# Reading a Nanobody Interface on a Helical Target

The most distinctive feature of this site is a phenylalanine, displayed on a helix whose neighbouring positions include leucine and histidine. An exposed aromatic ring like this offers a binder a broad, greasy surface. Around it lie acidic residues and a polar loop, so a good partner has to handle both kinds of chemistry.

The target is a PRD domain-containing protein from *Clostridium gasigenes*; the sequence shown may be one domain of it.

Target sequence: MNINERVILLKQLQVISRNNYEALNSIINLIENSFNIDLSKENGEMFITHLSAVFSRDEKGEEINSLDESLLEEIYTNEYYNKAEAILKDIKEKVNYKIKKAEDSFIILHLCTLLGAVK

The binder is a nanobody, a single antibody domain that makes contact mainly through three loops, CDR1 to CDR3.

Starting nanobody: QVQLQESGGGLVQPGGSLRLSCAASGDVDSIPRIGWYRQSPGKQRELVATISILGVTTHVYSVKGRFTISRENAKNAWYLQMNSLKPEDTGVYYCHALDFKNEESWGQGTQVTVSS

Predicted complex (target, then binder):
């Protein structure tokens, strides 16, 4: 199942809201066309699924705990950290969700896996 | 909530090999770190190996070079390849996950017995 079909299925099963669906489509376009990252592989599906959960948590007013210290260190030392942070900034500008700081580290973690898979 | 199920345990002779599997299900968007722990009779549960979603692994000294943790993202599954098994590796092996809510989940365990 490709990434676009995955997002459509989530909406049809009413797992995600219309606003969530539209945000995901905007981010898919941003990632693929502005950053030339292929989301068709398993890491792309995982990333989009994670983002859908981030947006749903914001819609519900739910919060998460911060990422544990050892994983934070892995992120900060990852060779793709600066690029992942730049992509996250563009995601935040593209969507109408208030992505809380605790979510940033998890999104960067996923972006690092996407950027590493391109190699 | 994440549910974990281990498999692949059993009885093996010293020097033998086993491959443990851990499958995650339930409310999973991603698991940032998974680990294998073991508990020998009369001892505390101890860490064996971890792997992060970035692919960074750790192995405790007593299993280095013999055990290899790996992951298969497409199947939402993780493995512990155990080679050159010794009687002291006998115990119940538990899969452990830390989810994106920083909540811990444990499997029910799978028995590994190394004996002639």
């Amino acid at each position: 199942m490709n990434i676009n079909e995955r997002v459509i299925l989530l909406k049809q099963l009413q797992v995600i809201s219309r606003n969530n669906y539209e945000a995901l489509n905007s981010i898919i376009n941003l990632i693929e066309n502005s950053f030339n990252i292929d989301l068709s592989k398993e890491n792309g599906e995982m990333f989009i699924t994670h983002l859908s959960a981030v947006f749903s948590r914001d819609e519900k007013g739910e919060e998460i705990n911060s990422l544990d210290e050892s994983l934070l260190e892995e992120i900060y030392t990852n060779e793709y950290y600066n690029k992942a942070e730049a992509i996250l900034k563009d995601i935040k500008e593209k969507v109408n969700y208030k992505i809380k700081k605790a979510e940033d580290s998890f999104i960067i973690l996923h972006l690092c896996t996407l950027l590493g898979a391109v190699k | 909530q994440v549910q974990l199920q281990e498999s692949g345990g059993g009885l093996v002779q010293p020097g033998g090999s086993l491959r443990l599997s851990c499958a995650a299900s339930g409310d999973v968007d991603s698991i940032p770190r998974i680990g294998w722990y073991r508990q020998s009779p009369g001892k505390q549960r101890e860490l064996v190996a971890t792997i992060s979603i970035l692919g960074v692994t750790t192995h405790v000294y007593s299993v280095k070079g013999r055990f290899t943790i790996s992951r298969e993202n497409a199947k939402n599954a993780w493995y512990l390849q155990m080679n050159s098994l010794k009687p002291e590796d006998t115990g119940v092996y538990y899969c452990h996950a830390l989810d994106f809510k920083n909540e811990e989940s444990w499997g029910q365990g799978t028995q590994v017995t190394v004996s002639s």

Residues are numbered sequentially along each chain, not by an antibody scheme. The structures are computer predictions, and so are the rankings, which rest on how those modelled interfaces score; nothing here was measured.

The phenylalanine is target F106. In the starting model, binder F100 (CDR3) packs against it and against target H50 and H110, while binder P32 (CDR1) touches F106 and L109. In CDR2, I53 and L54 cover L109 and its neighbours, and S52 hydrogen-bonds to E74. In CDR1, D29 pairs with target R57 and R33 with target D68.

Each candidate below carries several substitutions at once and is compared with the template, the best design so far. Pause after the substitutions and predict the result.

## 1. S52G/L54Y/L98E

Two substitutions fall in CDR2. S52 hydrogen-bonds to target E74, and L54 packs on E74, L109 and C112. The third, in CDR3, replaces L98, which only grazes target D68.

The candidate ranks far lower, and the template stays. The model finds no reliable placement for it, so there are no new contacts to read. One likely contributor is L98E, which brings a negative charge towards the negative D68.

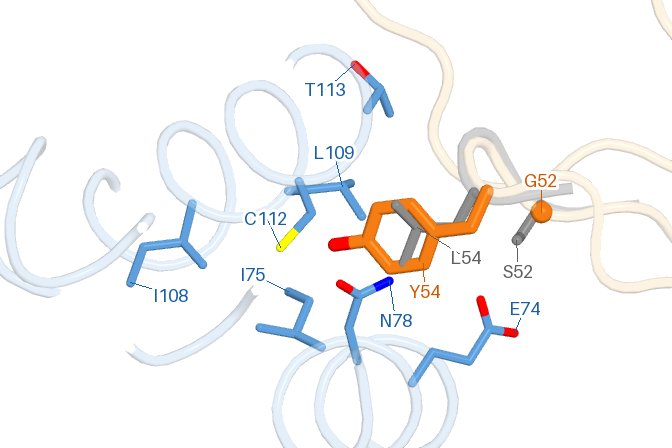
Close-up of L54Y and S52G laid onto the template's pose, with the old side chains gray, the new ones orange and target residues, including E74, L109 and C112, blue. Each close-up shows one of several predicted models, with close polar atoms joined by dashes; the text goes by what most predictions agree on, which may be fewer bonds.

## 2. S52R/L54N/F100L

The same two CDR2 positions change again, S52 with its bond to E74 and L54 with its contacts on E74, L109 and C112. In CDR3, F100 gives up the ring that packs on target H50, F106 and H110.

A large predicted loss follows, and the template is unchanged. No trustworthy pose emerges. Asparagine at 54 is probably a poor match for L109, since it puts a polar group where a greasy one had been.

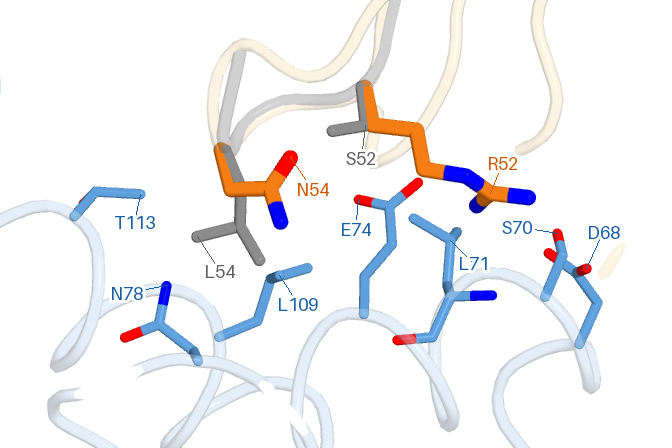
Close-up of L54N and S52R laid onto the template's pose, with target residues including E74, L109 and T113.

## 3. R33N/I53V/F100Q

R33 in CDR1 forms a salt bridge with target D68, hydrogen-bonds to S70 and packs on L71. I53 in CDR2 packs on L109 and T113. F100 again sits against H50, F106 and H110.

Far below the template is where this one ranks, so nothing carries forward. Its interface cannot be placed with confidence. Glutamine is polar and lacks a ring, which plausibly suits F106 badly.

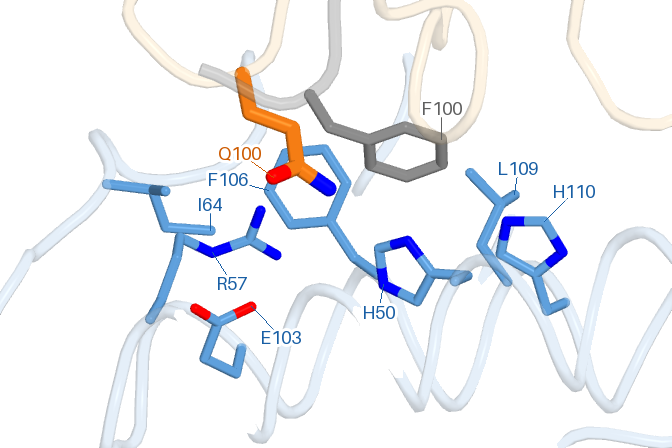
Close-up of F100Q laid onto the template's pose, with target residues including H50, F106 and H110.

## 4. R33S/L98I/F100R

R33, with its contacts to D68, S70 and L71, becomes a short neutral serine. L98, which grazes D68, becomes isoleucine, and F100 becomes a charged arginine facing H50, F106 and H110.

The predicted loss is again large, and the template holds. With no dependable pose, the cause must be inferred: R33S removes the positive charge that had paired with D68.

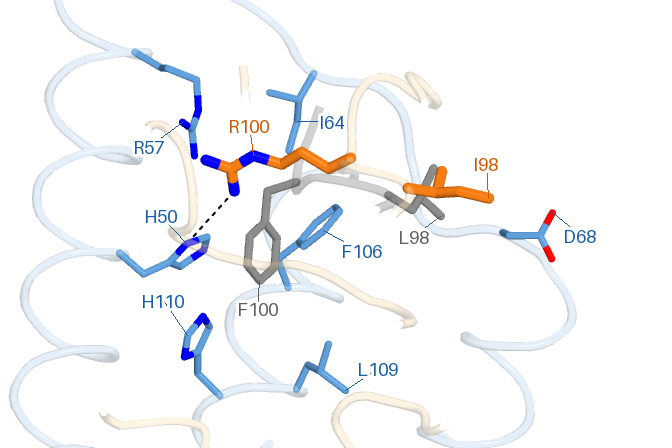
Close-up of F100R and L98I, with target residues including D68, F106 and H110.

## 5. D29F/T58K/L98R

D29 in CDR1 packs on target H50 and forms a salt bridge with R57. T58 in CDR2 has no steady target contact, and L98 in CDR3 only brushes D68.

This candidate ranks higher and becomes the new template, carrying all three substitutions. F29 now packs on T49, K58 lightly touches S70, and R98 has no steady contact. Elsewhere, F100 gains L67 but loses H50, P32 loses F106, and R33 loses L71. This tally does not explain the gain, and the trial cannot say which substitution earned it.

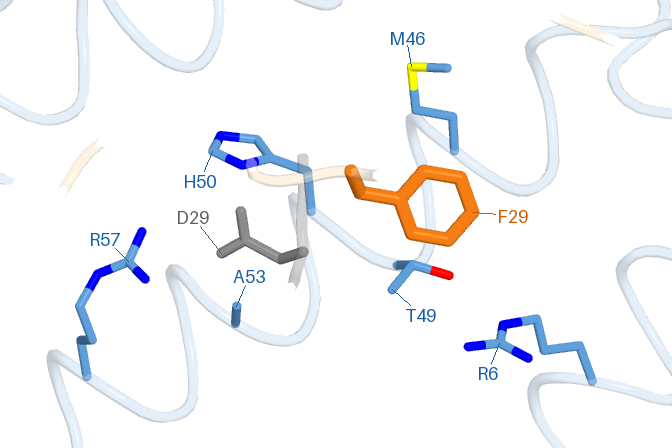
Close-up of D29F, with target residues including T49, H50 and R57.

## 6. R33N/F100I/N102L

In the new template, R33 keeps its salt bridge with D68, and F100 packs on L67, F106 and L109. N102, also in CDR3, barely reaches N65.

The candidate ranks lower, a plain predicted loss, so the template stands. N33 only grazes D68 and L71, I100 packs on I64 and F106, and L102 packs on N65. The likeliest reason is the lost charge pairing, because asparagine is neutral and cannot form a salt bridge with D68.

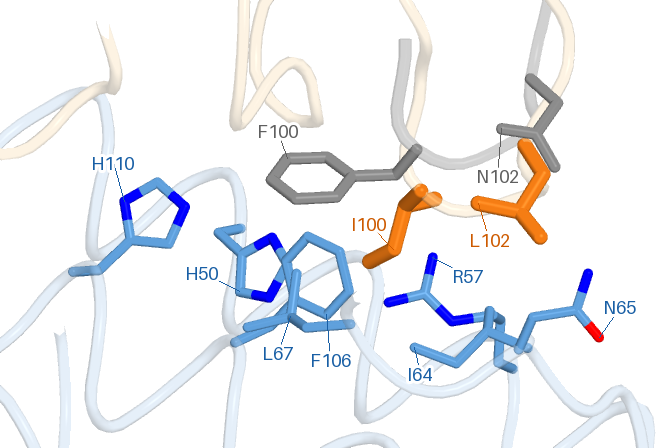
Close-up of F100I and N102L, with target residues including I64, N65 and F106.

## 7. F29L/P32S/N102R

F29 packs on target T49, P32 on L71, and N102 barely reaches N65. Two of these changes are in CDR1 and one is in CDR3.

Here the ranking rises, and all three substitutions enter the template. L29 packs on M46, while S32 merely grazes L71. R102 forms a hydrogen bond to the backbone of S66 and packs on D68. Arginine's positive charge beside an acidic residue is a reasonable explanation, though the three changes were never separated.

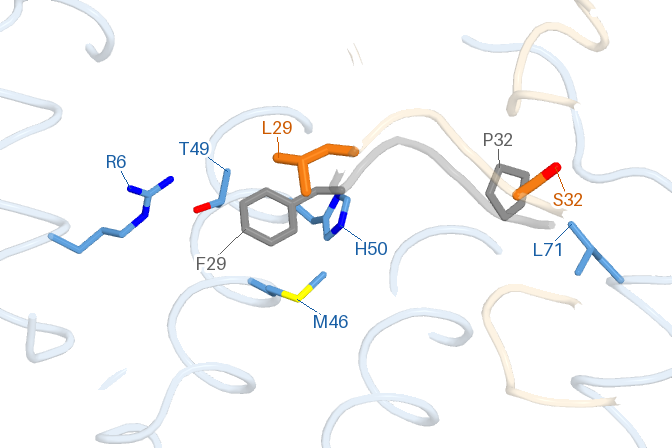
Close-up of F29L and P32S, with target residues including M46, T49 and L71.

## 8. L54I/F100L/R102N

L54 now packs on target E74, I75, L109 and C112, and F100 on L67, F106, L109 and H110. R102 holds the S66 backbone and D68.

The result is a large predicted loss, leaving the template as it was. No confident arrangement is available. Two of the three changes swap one greasy side chain for another, so the size of the drop remains unexplained by contacts.

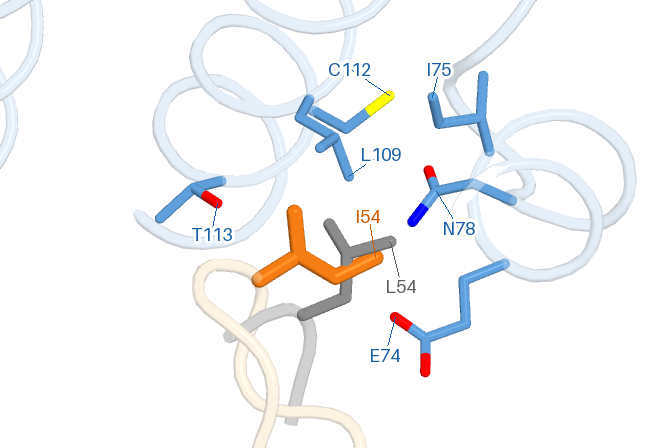
Close-up of L54I, with target residues including E74, L109 and C112.

## 9. L29F/G55L/V56K

L29 packs on target M46. G55 in CDR2 has no steady contact, and its neighbour V56 packs on E74. The first substitution restores phenylalanine at 29.

The candidate ranks higher and supplies the next template, with all three changes kept. F29 packs on E45, M46 and T49, and its backbone hydrogen-bonds to H50. L55 still touches nothing steadily, and K56 stays packed on E74. I53 also gains M46 and T113. The larger aromatic side chain at 29 probably helps by covering more of the helix, but it did not arrive alone.

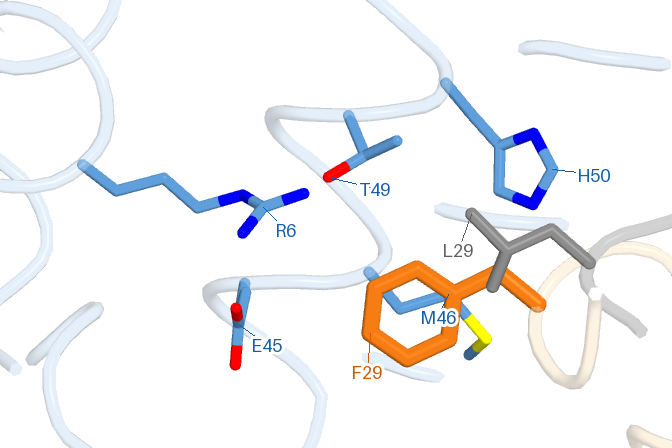
Close-up of L29F, with target residues including E45, M46, T49 and H50.

## 10. R98S/F100Y/R102K

All three positions are in CDR3. R98 now forms a salt bridge with target D68. F100 packs on L67, L71, F106, L109 and H110, and R102 bonds to the S66 backbone and packs on D68.

It ranks far lower, and the template remains. This time the pose can be read. Y100 keeps every packing contact and adds a hydrogen bond to H110. S98 has no steady contact, however, and K102 keeps D68 but loses S66. The lost polar contacts are the likely cost, since neutral serine cannot replace the salt bridge.

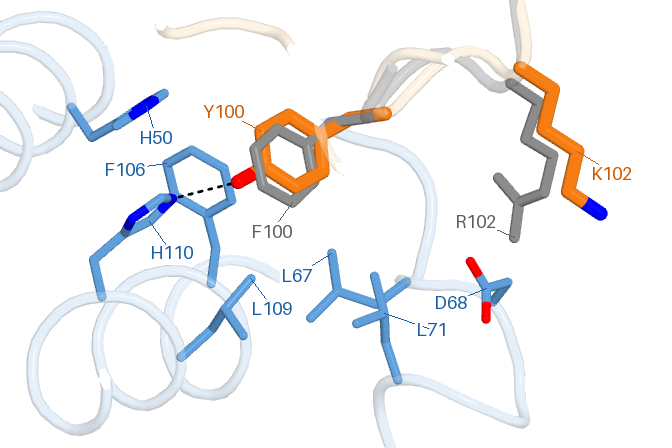
Close-up of F100Y and R102K, with target residues including D68, F106 and H110.

## 11. F29L/K56V/R102H

F29 packs on target E45, M46 and T49, with its backbone bonded to H50. K56 packs on E74, and R102 contacts S66 and D68. The first two substitutions return to side chains used earlier.

The outcome is a plain predicted loss, and the template is kept. L29 retains M46 and T49 only, V56 still packs on E74, and H102 keeps both R102 contacts while adding N65. R33 gains a salt bridge with E74, but I53 loses M46 and T113. Leucine's smaller side chain plausibly covers less of the helix.

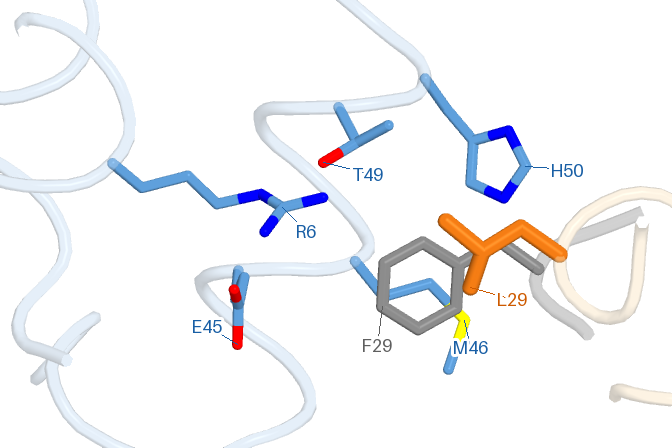
Close-up of F29L, with target residues including E45, M46, T49 and H50.

## 12. L54I/F100I/R102S

L54 packs on target E74, I75, L109, C112 and T113. F100 covers L67, L71, F106, L109 and H110, and R102 holds S66 and D68.

Far down the ranking it goes, and the template does not change. The model commits to no pose. R102S removes a positive charge near D68, which may contribute.

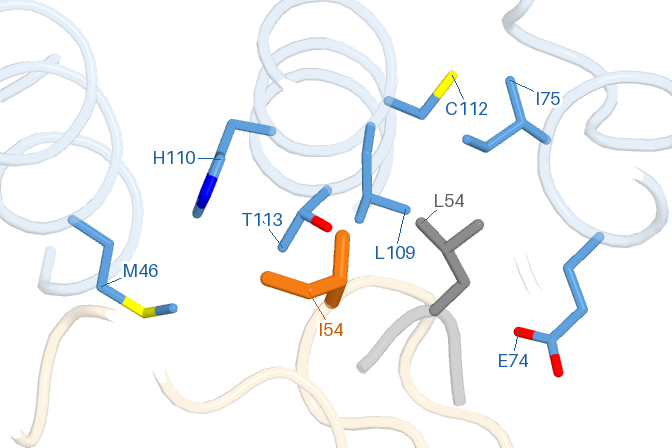
Close-up of L54I, with target residues including E74, L109, C112 and T113.

## 13. R33L/L54A/F100L

R33 now only grazes target D68 and S70. L54 and F100 remain the broad greasy contacts, the first around L109 and C112, the second around F106 and H110.

Another large predicted loss leaves the template in place. There is no reliable interface to inspect. Alanine at 54 is much smaller than leucine, so it probably leaves the surface around L109 poorly covered.

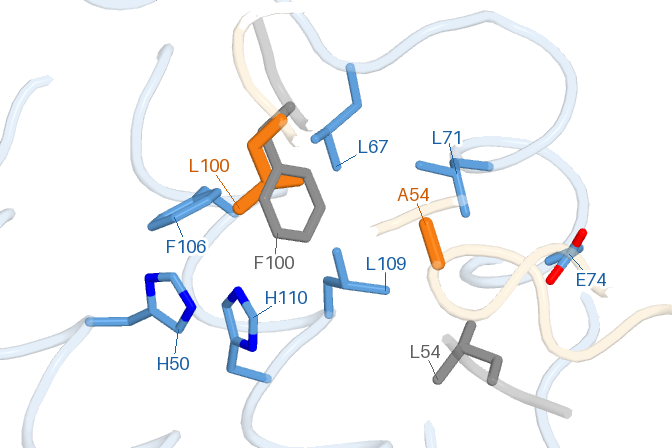
Close-up of L54A and F100L laid onto the template's pose, with target residues including E74, F106 and L109.

## 14. F29V/L54Y/R102Y

F29 packs on target E45, M46 and T49 and bonds to H50 through its backbone. L54 spans E74 to T113, and R102 reaches S66 and D68.

The template survives, because this candidate ranks far lower. Its pose is too uncertain to interpret. Valine is a good deal smaller than phenylalanine and probably covers less of the helix at M46.

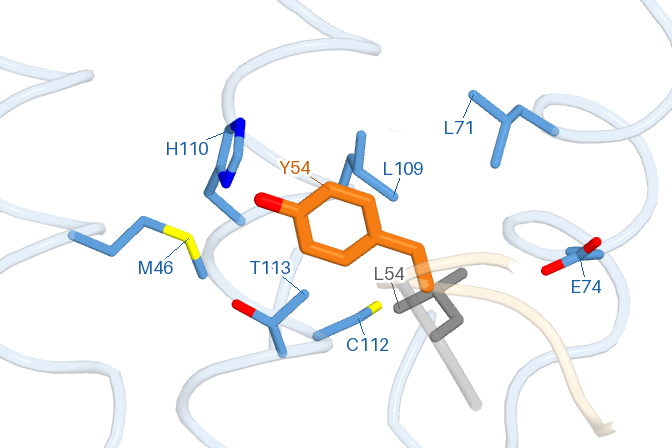
Close-up of L54Y laid onto the template's pose, with target residues including E74, L109 and C112.

## 15. F29H/S32D/I53F

F29 keeps its contacts with E45, M46, T49 and H50. S32 barely meets target L71, and I53 packs on M46, L109 and T113.

A steep predicted loss results, with no change of template. No new contacts can be assigned. S32D points a charge towards nonpolar L71, one plausible source of trouble.

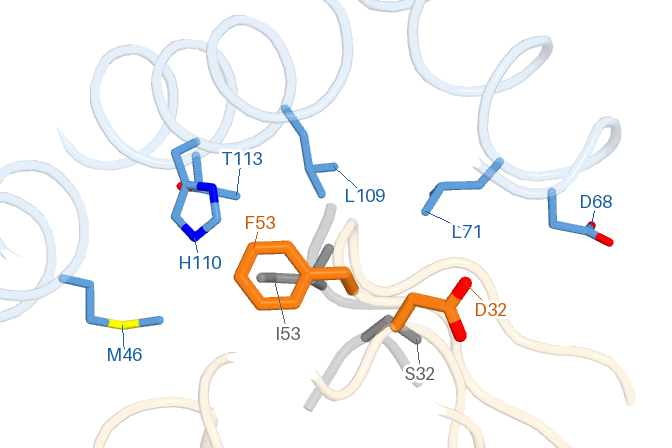
Close-up of I53F and S32D, with target residues including M46, L71, L109 and T113.

## 16. F29M/R33Q/I53L

F29 and I53 both pack on target M46, F29 also reaching E45 and T49, and I53 reaching L109 and T113. R33 lightly touches D68 and S70.

The candidate ranks far lower, so the template stays, yet its contacts are legible. M29 keeps M46 and the backbone bond to H50 but loses E45 and T49. Q33 has no steady contact, and L53 retains only L109. R102 trades its packing on D68 for a salt bridge. The thinner greasy contact around M46 is a likely reason.

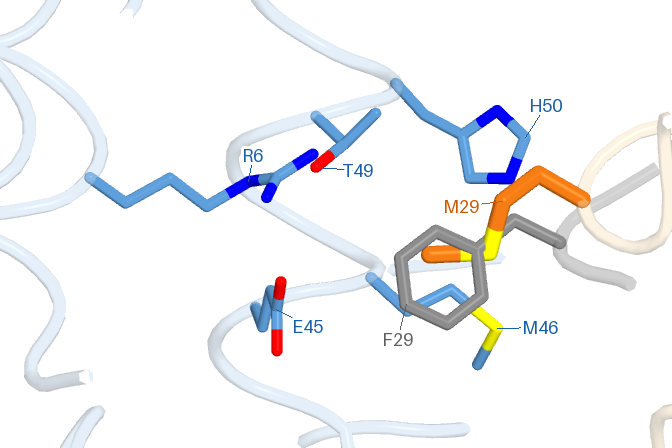
Close-up of F29M, with target residues including E45, M46, T49 and H50.

## 17. S32V/I53L/L54Y

S32 grazes target L71. The adjacent pair I53 and L54 together cover M46, E74, I75, L109, C112 and T113.

The predicted loss is large, and the template is retained. No pose is dependable. Tyrosine is bulkier than leucine and carries a polar hydroxyl, which may fit this greasy patch poorly.

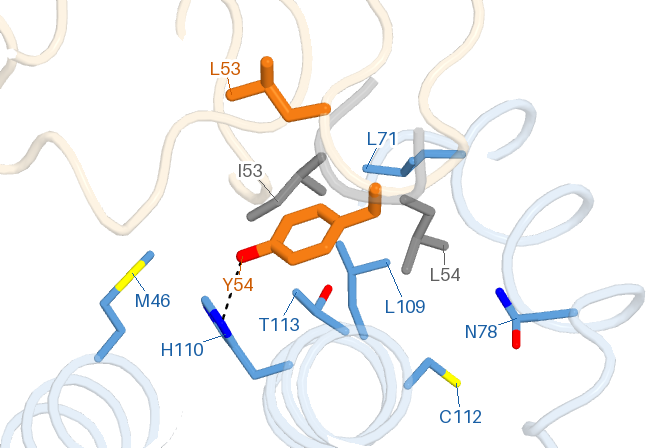
Close-up of L54Y and I53L, with target residues including M46, L109, C112 and T113.

## 18. R33N/L54K/F100W

R33 has its light contact with D68 and S70. L54 packs on target E74, I75, L109, C112 and T113, and F100 on L67, L71, F106, L109 and H110.

Once more the ranking falls far below the template, which is kept. The placement is unreliable. Although E74 could attract a lysine at 54, the charge would also sit among nonpolar residues, a probable penalty.

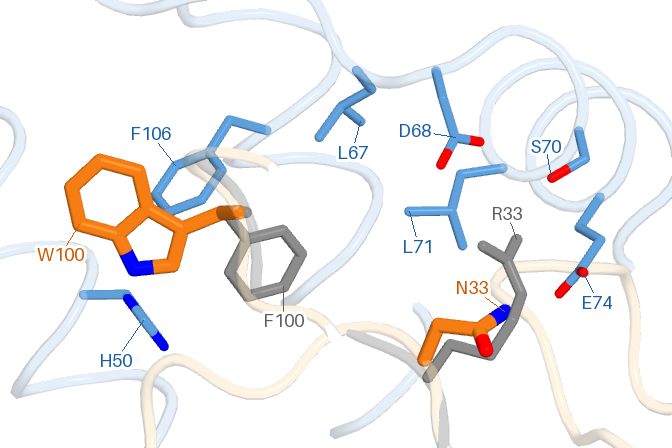
Close-up of F100W and R33N laid onto the template's pose, with target residues including D68, L71 and F106.

## 19. R33E/I53N/F100V

R33 grazes target D68 and S70, I53 packs on M46, L109 and T113, and F100 covers F106 and its neighbours.

This ranks far lower too, and the template stands. No confident contacts replace the old ones. R33E reverses the charge near D68, so repulsion between two acids is a sensible inference.

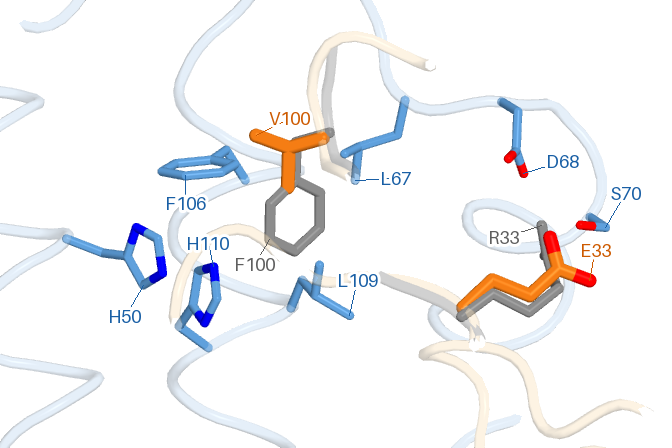
Close-up of F100V and R33E laid onto the template's pose, with target residues including D68, F106 and H110.

## The best design

The overall best is the candidate from section 9, which ranks far higher than the starting nanobody. It differs by D29F/P32S/G55L/V56K/T58K/L98R/N102R, and its predicted interface is confident.

Final sequence: QVQLQESGGGLVQPGGSLRLSCAASGDVFSISRIGWYRQSPGKQRELVATISILLKTKHVYSVKGRFTISRENAKNAWYLQMNSLKPEDTGVYYCHARDFKREESWGQGTQVTVSS

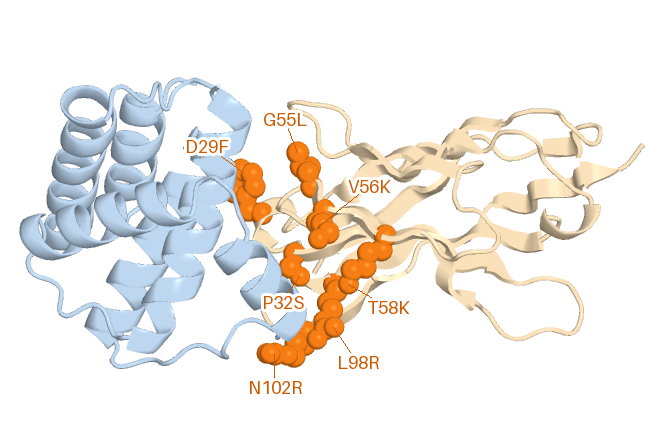
The whole final complex, with the target pale blue, the binder pale orange and the side chains that differ from the start shown as orange spheres.

## What this target wants from a binder

The predictions favor a greasy centre with positive charge at its edge. At 100, phenylalanine covers target F106, L109 and H110, and none of the aliphatic, polar, charged or other aromatic replacements ranks higher. Leucine at 54 and isoleucine at 53 show the same pattern, even against similar side chains. Each was always changed with others, so the cost of any single swap is unknown.

At 29, phenylalanine is favored for the helix around M46 and T49. Leucine appears in one gain and one loss, so the preference depends on context.

Near target D68, arginine suits 98 and 102, where R102 also reaches the S66 backbone. Keeping arginine at 33 is prudent, though its final contact is slight. K56 sits well beside E74, and S52, which hydrogen-bonds to E74, is best left alone. L55 and K58 came with gains, but their contacts do not show why.

Avoid acids facing D68, polar or charged groups in the greasy centre, and the assumption that one added hydrogen bond will repay contacts lost elsewhere.